Designing a minibinder against a Bacillus XRE family regulator

The target was an XRE family transcriptional regulator from Bacillus, possibly one domain of it: MSFGYKLKTLRKSKKLTQKELAHLLYLSQSSIARFENEEILPTSDTLNKIANFFDVSTDYLLDRPSKERNNLEKAINEAIEELKEEKTLMFLKNGDIDEETANLIKKALKNGIEYAEAMKKKE

The starting design was a 69-residue minibinder: SEENKKVIKALIELERLQQKLAKARENGASKETIEKIAEKFKEVAKKSDNPAVKALAKLFTLLANMPPN

Computed backbone of the complex, before any changes:
Amino acid sequence: MSFGYKLKTLRKSKKLTQKELAHLLYLSQSSIARFENEEILPTSDTLNKIANFFDVSTDYLLDRPSKERNNLEKAINEAIEELKEEKTLMFLKNGDIDEETANLIKKALKNGIEYAEAMKKKE
Amino acid sequence: SEENKKVIKALIELERLQQKLAKARENGASKETIEKIAEKFKEVAKKSDNPAVKALAKLFTLLANMPPN
């Protein structure tokens, strides 16, 4: 999704006109309109103001992957493999856990792994 | 038993936090907002005595720290 689309969506989610948003950010209405129409890109300072106002990251607004993401994705892959190992399932037999509760844990582990793999493949 | 109840309560909390994380990421929440959710995952891991619940909470903590794509 483009920066202009994300900005327009965030603005509309707060039920603000372009003029109202511009006023709140100390910007011109024409600047907001050009950002939303993708005619110009904001400066770094303006981008930070927008991000802070909507409580979002600048990386979200710019749709940028990072080298930090690649390193963290490797750690997540390792954590997923550990969760799939028989040793992790053997921990389910510790303490006073009945079979029904153990099955809930197994389902939660499977769903957590599926969610993690979906997040890694999200573009 | 009390241990079963603790595990079920922890799993419900993890599901609630995972849904909150997913919604926060879809809405493009700030790094600070995501980090607060990650701290709550860490709290679930710390409070639980069940190794699988701990491991799952730690995975979700890593996922919360993943930058949006």

All structures were computed rather than measured, as was every verdict on whether a replacement strengthened, weakened or maintained binding.

Trial 1 made Val7→Leu/Leu11→Glu/Leu21→Lys/Gly28→Pro in the binder. In helix 1, Val7 had rested against target Ile97, Thr101 and Ile105, and Leu11 against target Leu104 and Ile105. The other two hardly reached the target. Predicted binding was far weaker, with no reliable placement of the binder, so the starting design remained the running best. Putting charged Glu11 against hydrophobic side chains was a plausible cause, since burying a charge strips away its water.

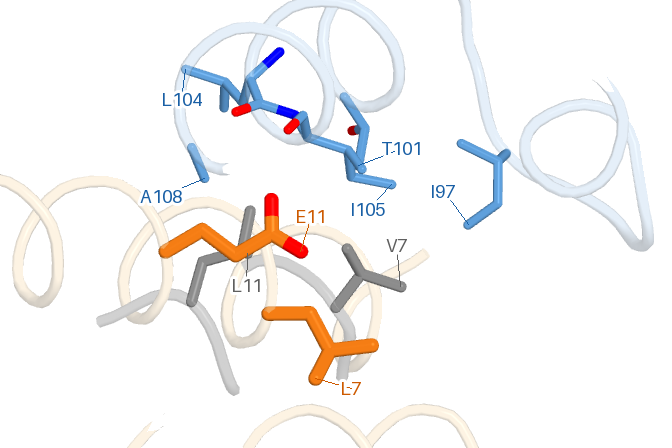
Val7→Leu/Leu11→Glu on the earlier design's pose, with old side chains gray, new ones orange, and target Ile97, Thr101, Leu104 and Ile105 blue. Here and below, any dashes link polar atoms that lie close in one sampled model; the text follows the consensus of the predictions, so the two can differ.

Trial 2 tried Gln18→Arg/Gly28→Asp/Ala52→Leu/Met66→Ile. Binder Gln18 had touched target Tyr115, Ala52 in helix 3 had met target Leu109, and Met66 in the tail had lain against target Arg69 and Glu73. Gly28 was peripheral. The variant ranked far worse. It yielded no trustworthy complex, so contacts could not explain the loss.

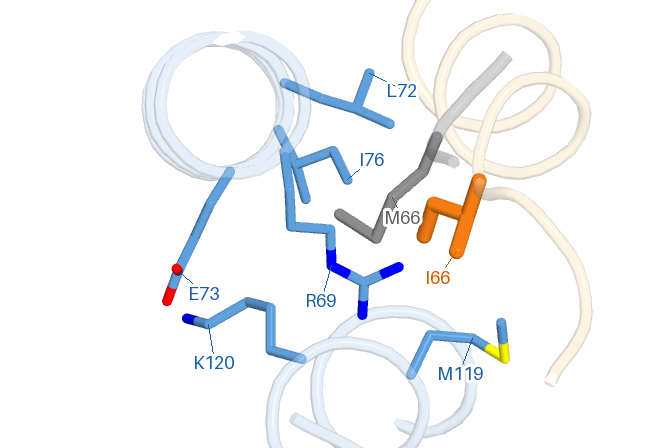
Met66→Ile beside target Arg69, Glu73, Ile76 and Met119.

Trial 3 combined Asn4→Glu/Gln18→Leu/Met66→Asn/Pro68→Leu. Binder Asn4 had hydrogen-bonded to target Asp98, including its backbone, and Pro68 had grazed target Ser57, while Gln18 and Met66 sat as before. The predicted effect was strongly negative, leaving the binding geometry uncertain. Glutamate lacks asparagine's side-chain hydrogen-bond donor and may have repelled Asp98, though the other replacements could also have contributed.

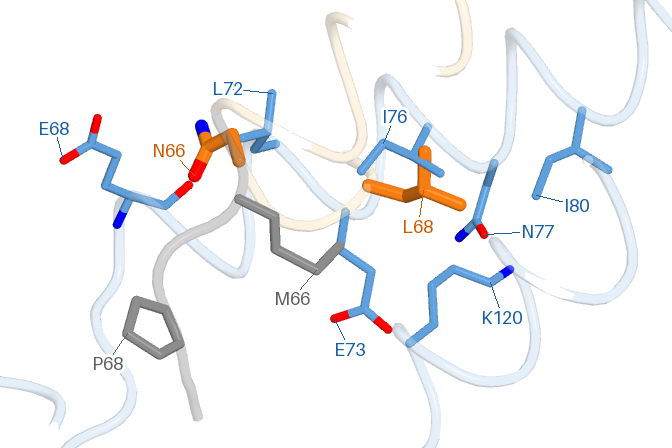
Pro68→Leu/Met66→Asn on the earlier pose, near target Glu68, Leu72, Glu73 and Ile76.

Trial 4 introduced Arg25→Gln/Leu56→Ile/Phe60→Tyr/Met66→Leu. Binder Arg25 had touched target Met119 while close to the like-charged target Arg69. In helix 3, Leu56 had covered target Ala108 and Leu109, and Phe60 target Gly112. Met66 had lain along target Arg69 and Glu73. This set was predicted to boost binding and became the running best.

Gln25 kept its contact and hydrogen-bonded to target Tyr115, which Tyr60 now also reached. Ile56 kept the same partners, and Leu66 met target Arg69, Ile76 and Met119. Relief of charge repulsion and better hydrophobic packing were both plausible reasons, but no replacement was tested alone.

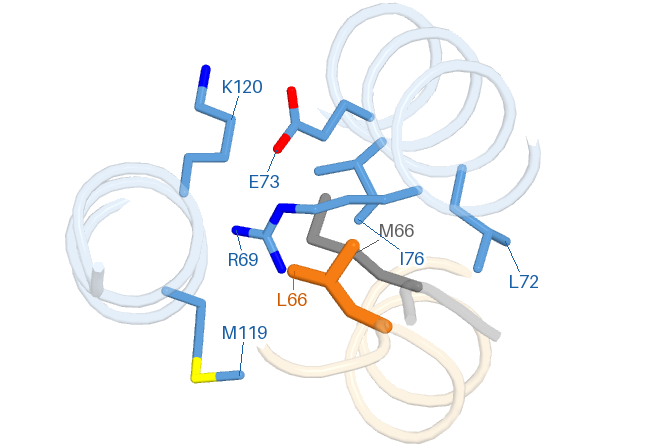
Met66→Leu among target Arg69, Glu73, Ile76 and Met119.

Trial 5 applied Ser1→Ala/Leu11→Glu/Ala22→Pro to that design. Binder Ser1 had skimmed target Asp96, Leu11 had pressed on target Leu104 and Ile105, and Ala22 on target Tyr115. The result was expected to be a much weaker binder and had no dependable pose. Glu11 again came under suspicion, but proline, which lacks the backbone hydrogen a helix needs, could equally have disrupted helix 1.

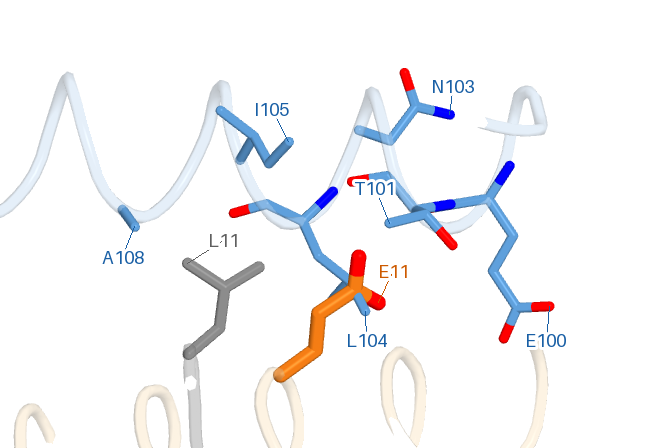
Leu11→Glu on the earlier pose, facing target Thr101, Leu104, Ile105 and Ala108.

Trial 6 changed helix 3 with Pro51→Leu/Ala55→His/Leu59→Asn. Binder Pro51 had lacked a consistent partner and Ala55 had only brushed target Glu82 and Leu83, whereas Leu59 had nestled against target Ala79, Gly112 and Ala116. The replacements were predicted to diminish binding sharply, and no convincing complex emerged. Those small target residues probably offered polar Asn59 little to make up for being buried.

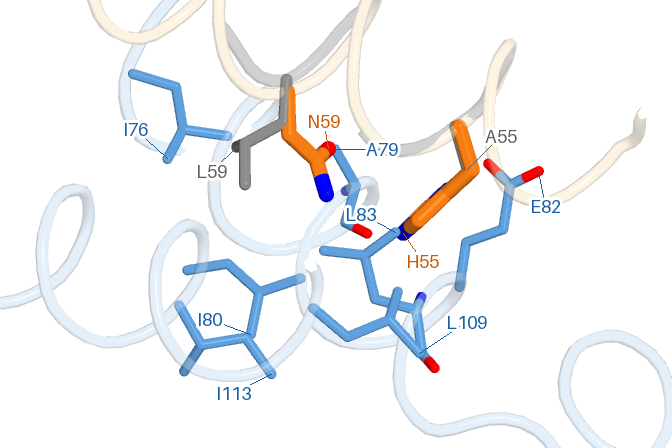
Leu59→Asn/Ala55→His on the earlier pose, near target Ala79, Ile80, Glu82 and Leu83.

Trial 7 tested Leu21→Val/Pro67→Glu/Asn69→Gln. Binder Leu21 had just reached target Tyr115. In the tail, Pro67's backbone and Asn69 had hydrogen-bonded to target Arg69, and Asn69 had also engaged target Lys122 and Glu123. This design ranked far worse and could not be placed with confidence. Losing proline's rigidity may have loosened the tail, outweighing any attraction between glutamate and arginine.

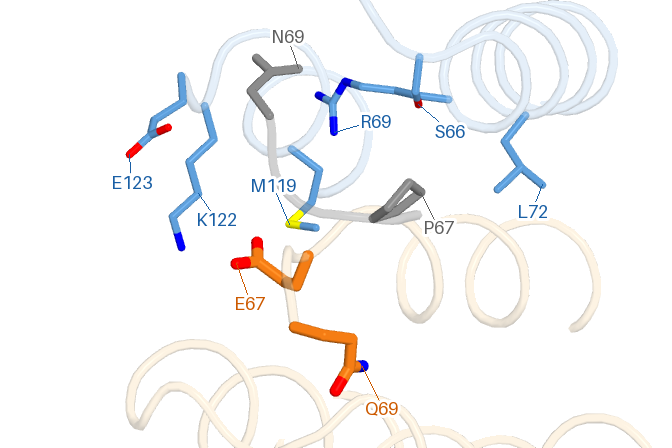
Asn69→Gln/Pro67→Glu on the earlier pose, with target Arg69, Met119, Lys122 and Glu123.

Trial 8 made Val7→Phe/Ile8→Asn/Tyr60→Ala. Binder Val7 had contacted target Thr101 and Ile105, Ile8 had lightly touched target Thr101 and Leu104, and Tyr60 had covered target Gly112 and Tyr115. Predicted binding was much weaker, with no settled arrangement of the chains. Glycine leaves a hollow on a helix that a ring can fill and alanine probably could not. Phe7 may also have crowded its site.

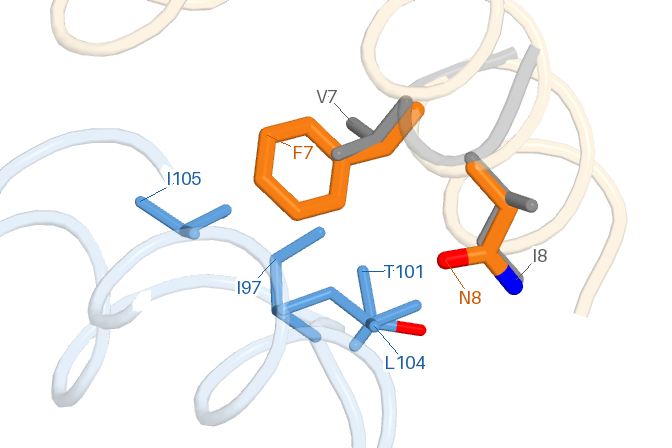
Val7→Phe/Ile8→Asn on the earlier pose, against target Ile97, Thr101, Leu104 and Ile105.

Trial 9 brought in Ile8→Lys/Ala55→Lys/Leu63→Val. Binder Ile8 and Ala55 had made only their glancing contacts, while Leu63 had sat among target Ile76, Tyr115, Ala116 and Met119. The predicted effect was positive, and all three were carried into the new running best.

Lys8 lay along target Glu100, Thr101 and Leu104 and formed a salt bridge with Glu100. Lys55 leaned on target Leu83 and hydrogen-bonded to target Thr88, while Val63 retained leucine's partners. Lysine likely suited these edge positions because its long hydrocarbon stem can pack while its charged tip finds a polar partner.

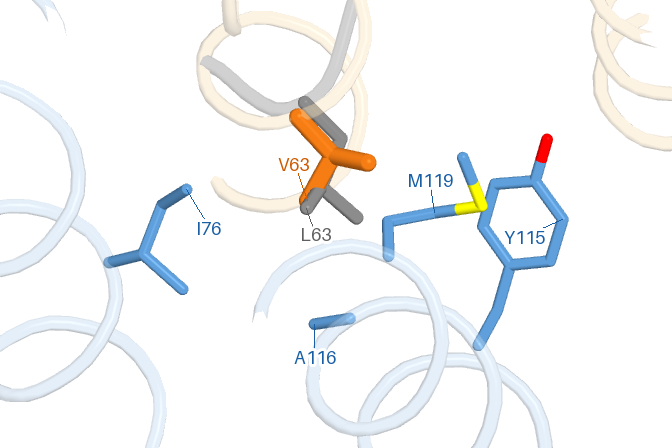
Leu63→Val amid target Ile76, Tyr115, Ala116 and Met119.

Trial 10 tried Asn4→Leu/Leu59→Met/Pro67→Glu. Binder Asn4 had hydrogen-bonded to target Asp98 and Thr101, Leu59 had fitted against target Ile80, Leu83, Gly112 and Ala116, and Pro67 had met target Glu68 and Arg69. The variant ranked far worse, without a credible bound model. Leucine cannot make asparagine's side-chain hydrogen bonds, which may have mattered, but the middle and tail of the interface were altered too.

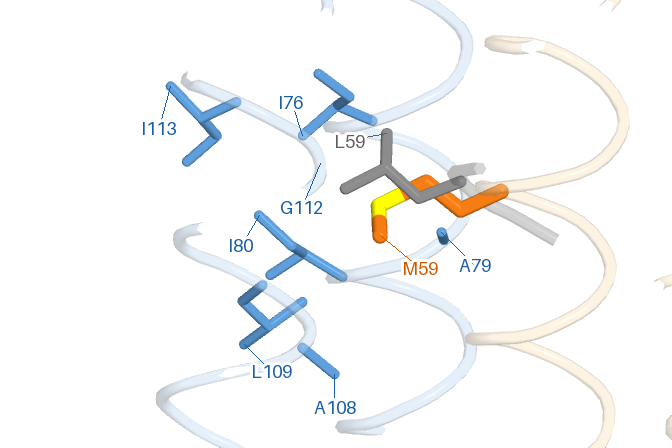
Leu59→Met near target Ile76, Ala79, Ile80 and Gly112.

Trial 11 combined Gln18→Phe/Gln25→Arg/Asn65→Leu. Both binder glutamines had contacted target Tyr115, Gln25 had also touched target Met119, and Asn65 had grazed target Leu72. Predicted binding was about the same, so the running best stood. Phe18 spanned target Asn111 and Tyr115, Arg25 kept a hydrogen bond to Tyr115, and Leu65 still scarcely reached Leu72. Elsewhere, helix 1 gained salt bridges but lost some packing, so gains and losses may have cancelled.

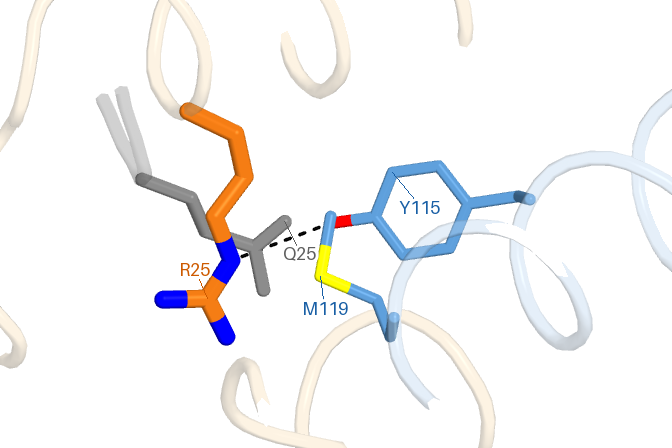
Gln25→Arg beside target Tyr115 and Met119.

Trial 12 introduced Val7→Met/Ile12→Arg/Ala52→Ile. Binder Val7 had rested on target Thr101 and Ile105, Ile12 had no regular partner, and Ala52 had sat just within reach of target Leu83, Thr88 and Ile105. The predicted effect was roughly neutral, and the set was not kept. Met7 reached target Phe91, Ile97 and Thr101, Arg12 formed a salt bridge with target Glu100, and Ile52 met target Thr88 and Phe91. Losses elsewhere, including binder Lys55's hydrogen bond to Thr88, perhaps offset these additions.

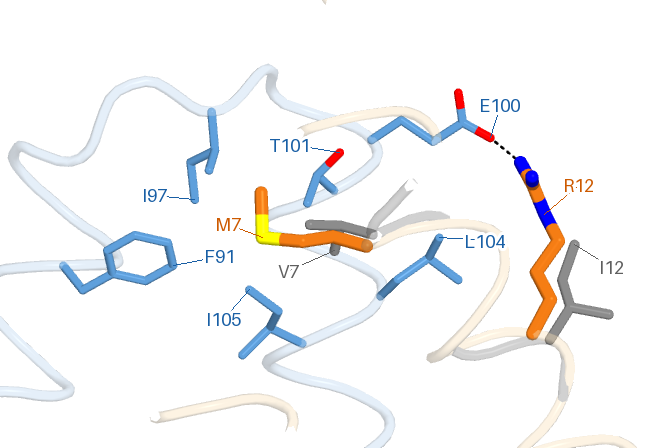
Val7→Met/Ile12→Arg with target Phe91, Ile97, Glu100 and Leu104.

Trial 13 tested Glu3→Tyr/Leu21→Arg/Ile56→Leu/Leu62→Tyr. Binder Glu3 had touched target Ile97, and Leu21 target Tyr115. Ile56 had covered target Ala108 and Leu109, and Leu62 target Ala75 and Ile76. The set was predicted to diminish binding and was dropped. Tyr3 kept the same partner, Arg21 hydrogen-bonded to Tyr115, Leu56 lost Leu109, and Tyr62 extended to target Ala79. Binder Leu59 also left target Gly112, suggesting that the bulkier ring might have shifted helix 3.

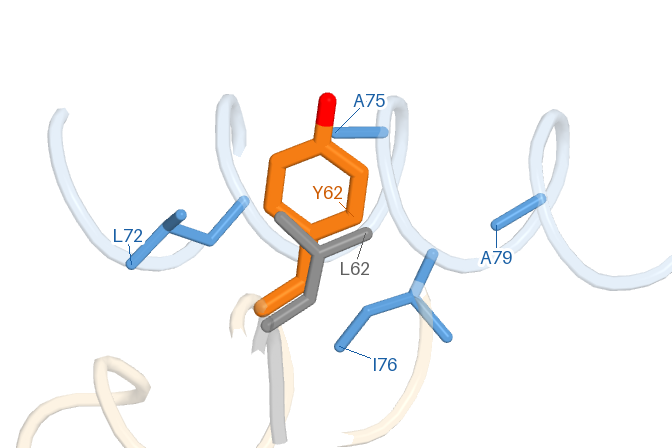
Leu62→Tyr against target Leu72, Ala75, Ile76 and Ala79.

Trial 14 made Leu11→Met/Leu62→Phe/Leu66→Glu. Binder Leu11 had lain on target Leu104 and Ile105, Leu62 on target Ala75 and Ile76, and Leu66 on target Arg69, Ile76 and Met119. A far weaker binder was expected, and its position on the target was unresolved. Glu66 probably suited its hydrophobic neighbours poorly despite the nearby arginine, and a ring at position 62 had again accompanied a loss.

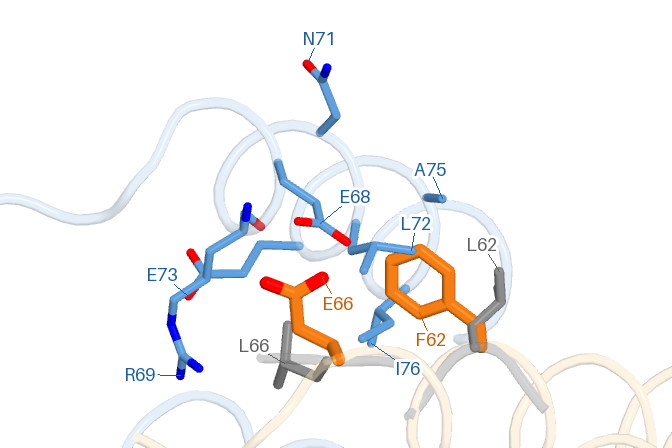
Leu66→Glu/Leu62→Phe on the earlier pose, near target Arg69, Leu72, Ala75 and Ile76.

Trial 15 applied Lys8→Tyr/Gln18→His/Val63→Gln/Asn65→Gln. Binder Lys8 had paired with target Glu100, and Val63 had occupied the patch of target Ile76, Tyr115, Ala116 and Met119. Gln18 had touched Tyr115, and Asn65 had brushed target Leu72. The predicted effect was strongly negative, with no reliable complex. Removing a salt bridge and burying a polar amide at position 63 were both likely costs.

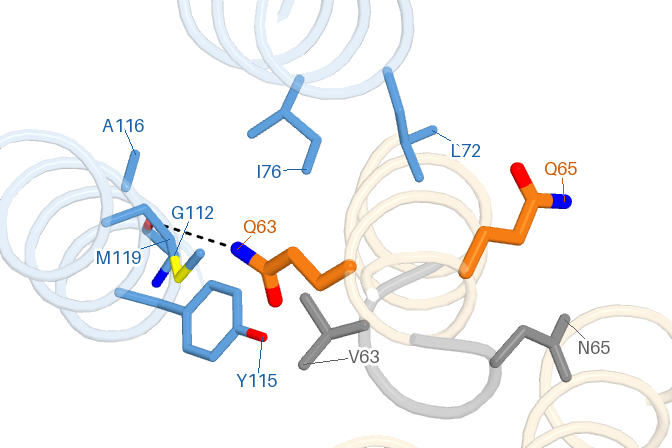
Val63→Gln/Asn65→Gln with target Leu72, Ile76, Tyr115 and Met119.

Trial 16 restored starting residues through Ile56→Leu/Tyr60→Phe/Val63→Leu. Binder Ile56 had contacted target Ala108 and Leu109, Tyr60 target Gly112 and Tyr115, and Val63 the patch around target Ala116. The design ranked about level with the running best, which was retained. All three kept their partners, and Leu56 added target Leu83. These sites seemed to accept similar hydrophobic shapes, hinting that the gains in trials 4 and 9 owed more to the other replacements.

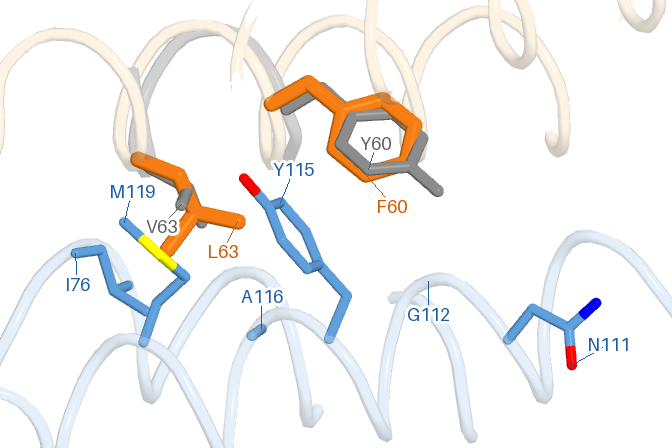
Val63→Leu/Tyr60→Phe beside target Ile76, Gly112, Tyr115 and Ala116.

Trial 17 combined Gln18→Phe/Ala52→Ile/Asn65→Leu. Binder Gln18 had leaned on target Tyr115, Ala52 had skimmed target Leu83, Thr88 and Ile105, and Asn65 had just reached target Leu72. Predicted binding was stronger, making this the running best.

Phe18 lay against target Asn111 and Tyr115, Ile52 against target Thr88, Phe91 and Ile105, and Leu65 settled onto Leu72. Broader hydrophobic coverage was the likely benefit. Each replacement had appeared in trial 11 or 12 without a net gain, so either they helped jointly or their earlier companions had masked their value.

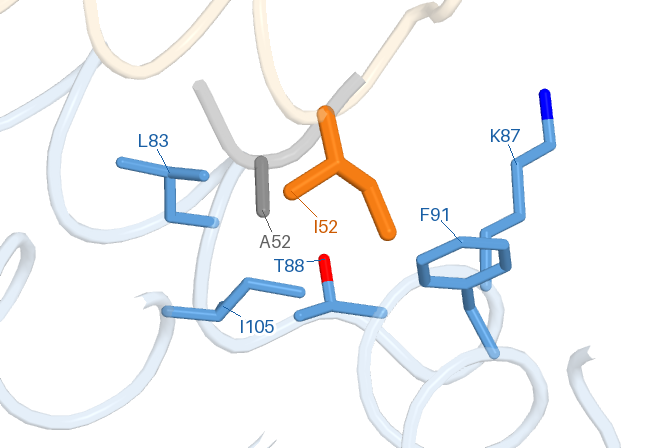
Ala52→Ile among target Leu83, Thr88, Phe91 and Ile105.

The overall best design carried the replacements from trials 4, 9 and 17, had a confidently predicted interface, and ranked far better than the start: SEENKKVKKALIELERLFQKLAKAQENGASKETIEKIAEKFKEVAKKSDNPIVKKIAKLYTLVALLPPN

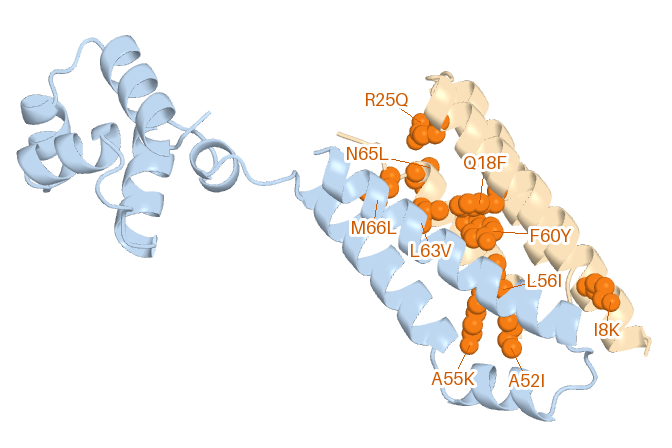
The final complex, with the target pale blue, the binder pale orange, and side chains that differ from the start as orange spheres.

Taken together, the predictions favored a hydrophobic face along binder helix 3 and the start of the tail. It had aliphatic side chains at 52, 56, 59, 62, 63, 65 and 66, covering target Leu72, Ile76, Ile80, Leu83, Phe91, Ile105 and Met119, and an aromatic ring at 60 near target Asn111 and Gly112. On binder helix 1, they favored Leu11 against target Leu104 and Ile105, Phe18 against target Tyr115, and perhaps a neutral residue at 25. Polar groups fitted at the edges, with binder Asn4 hydrogen-bonding to target Asp98 and Thr101, and Lys8 pairing with target Asp98 and Glu100.

The predictions disfavored sets that put charged or polar side chains at binder positions 11, 59, 63 or 66, rings at 62, alanine at 60 or proline within helix 1, and sets that removed Asn4 or Pro67. Because replacements always came in groups, each of these preferences remained an inference.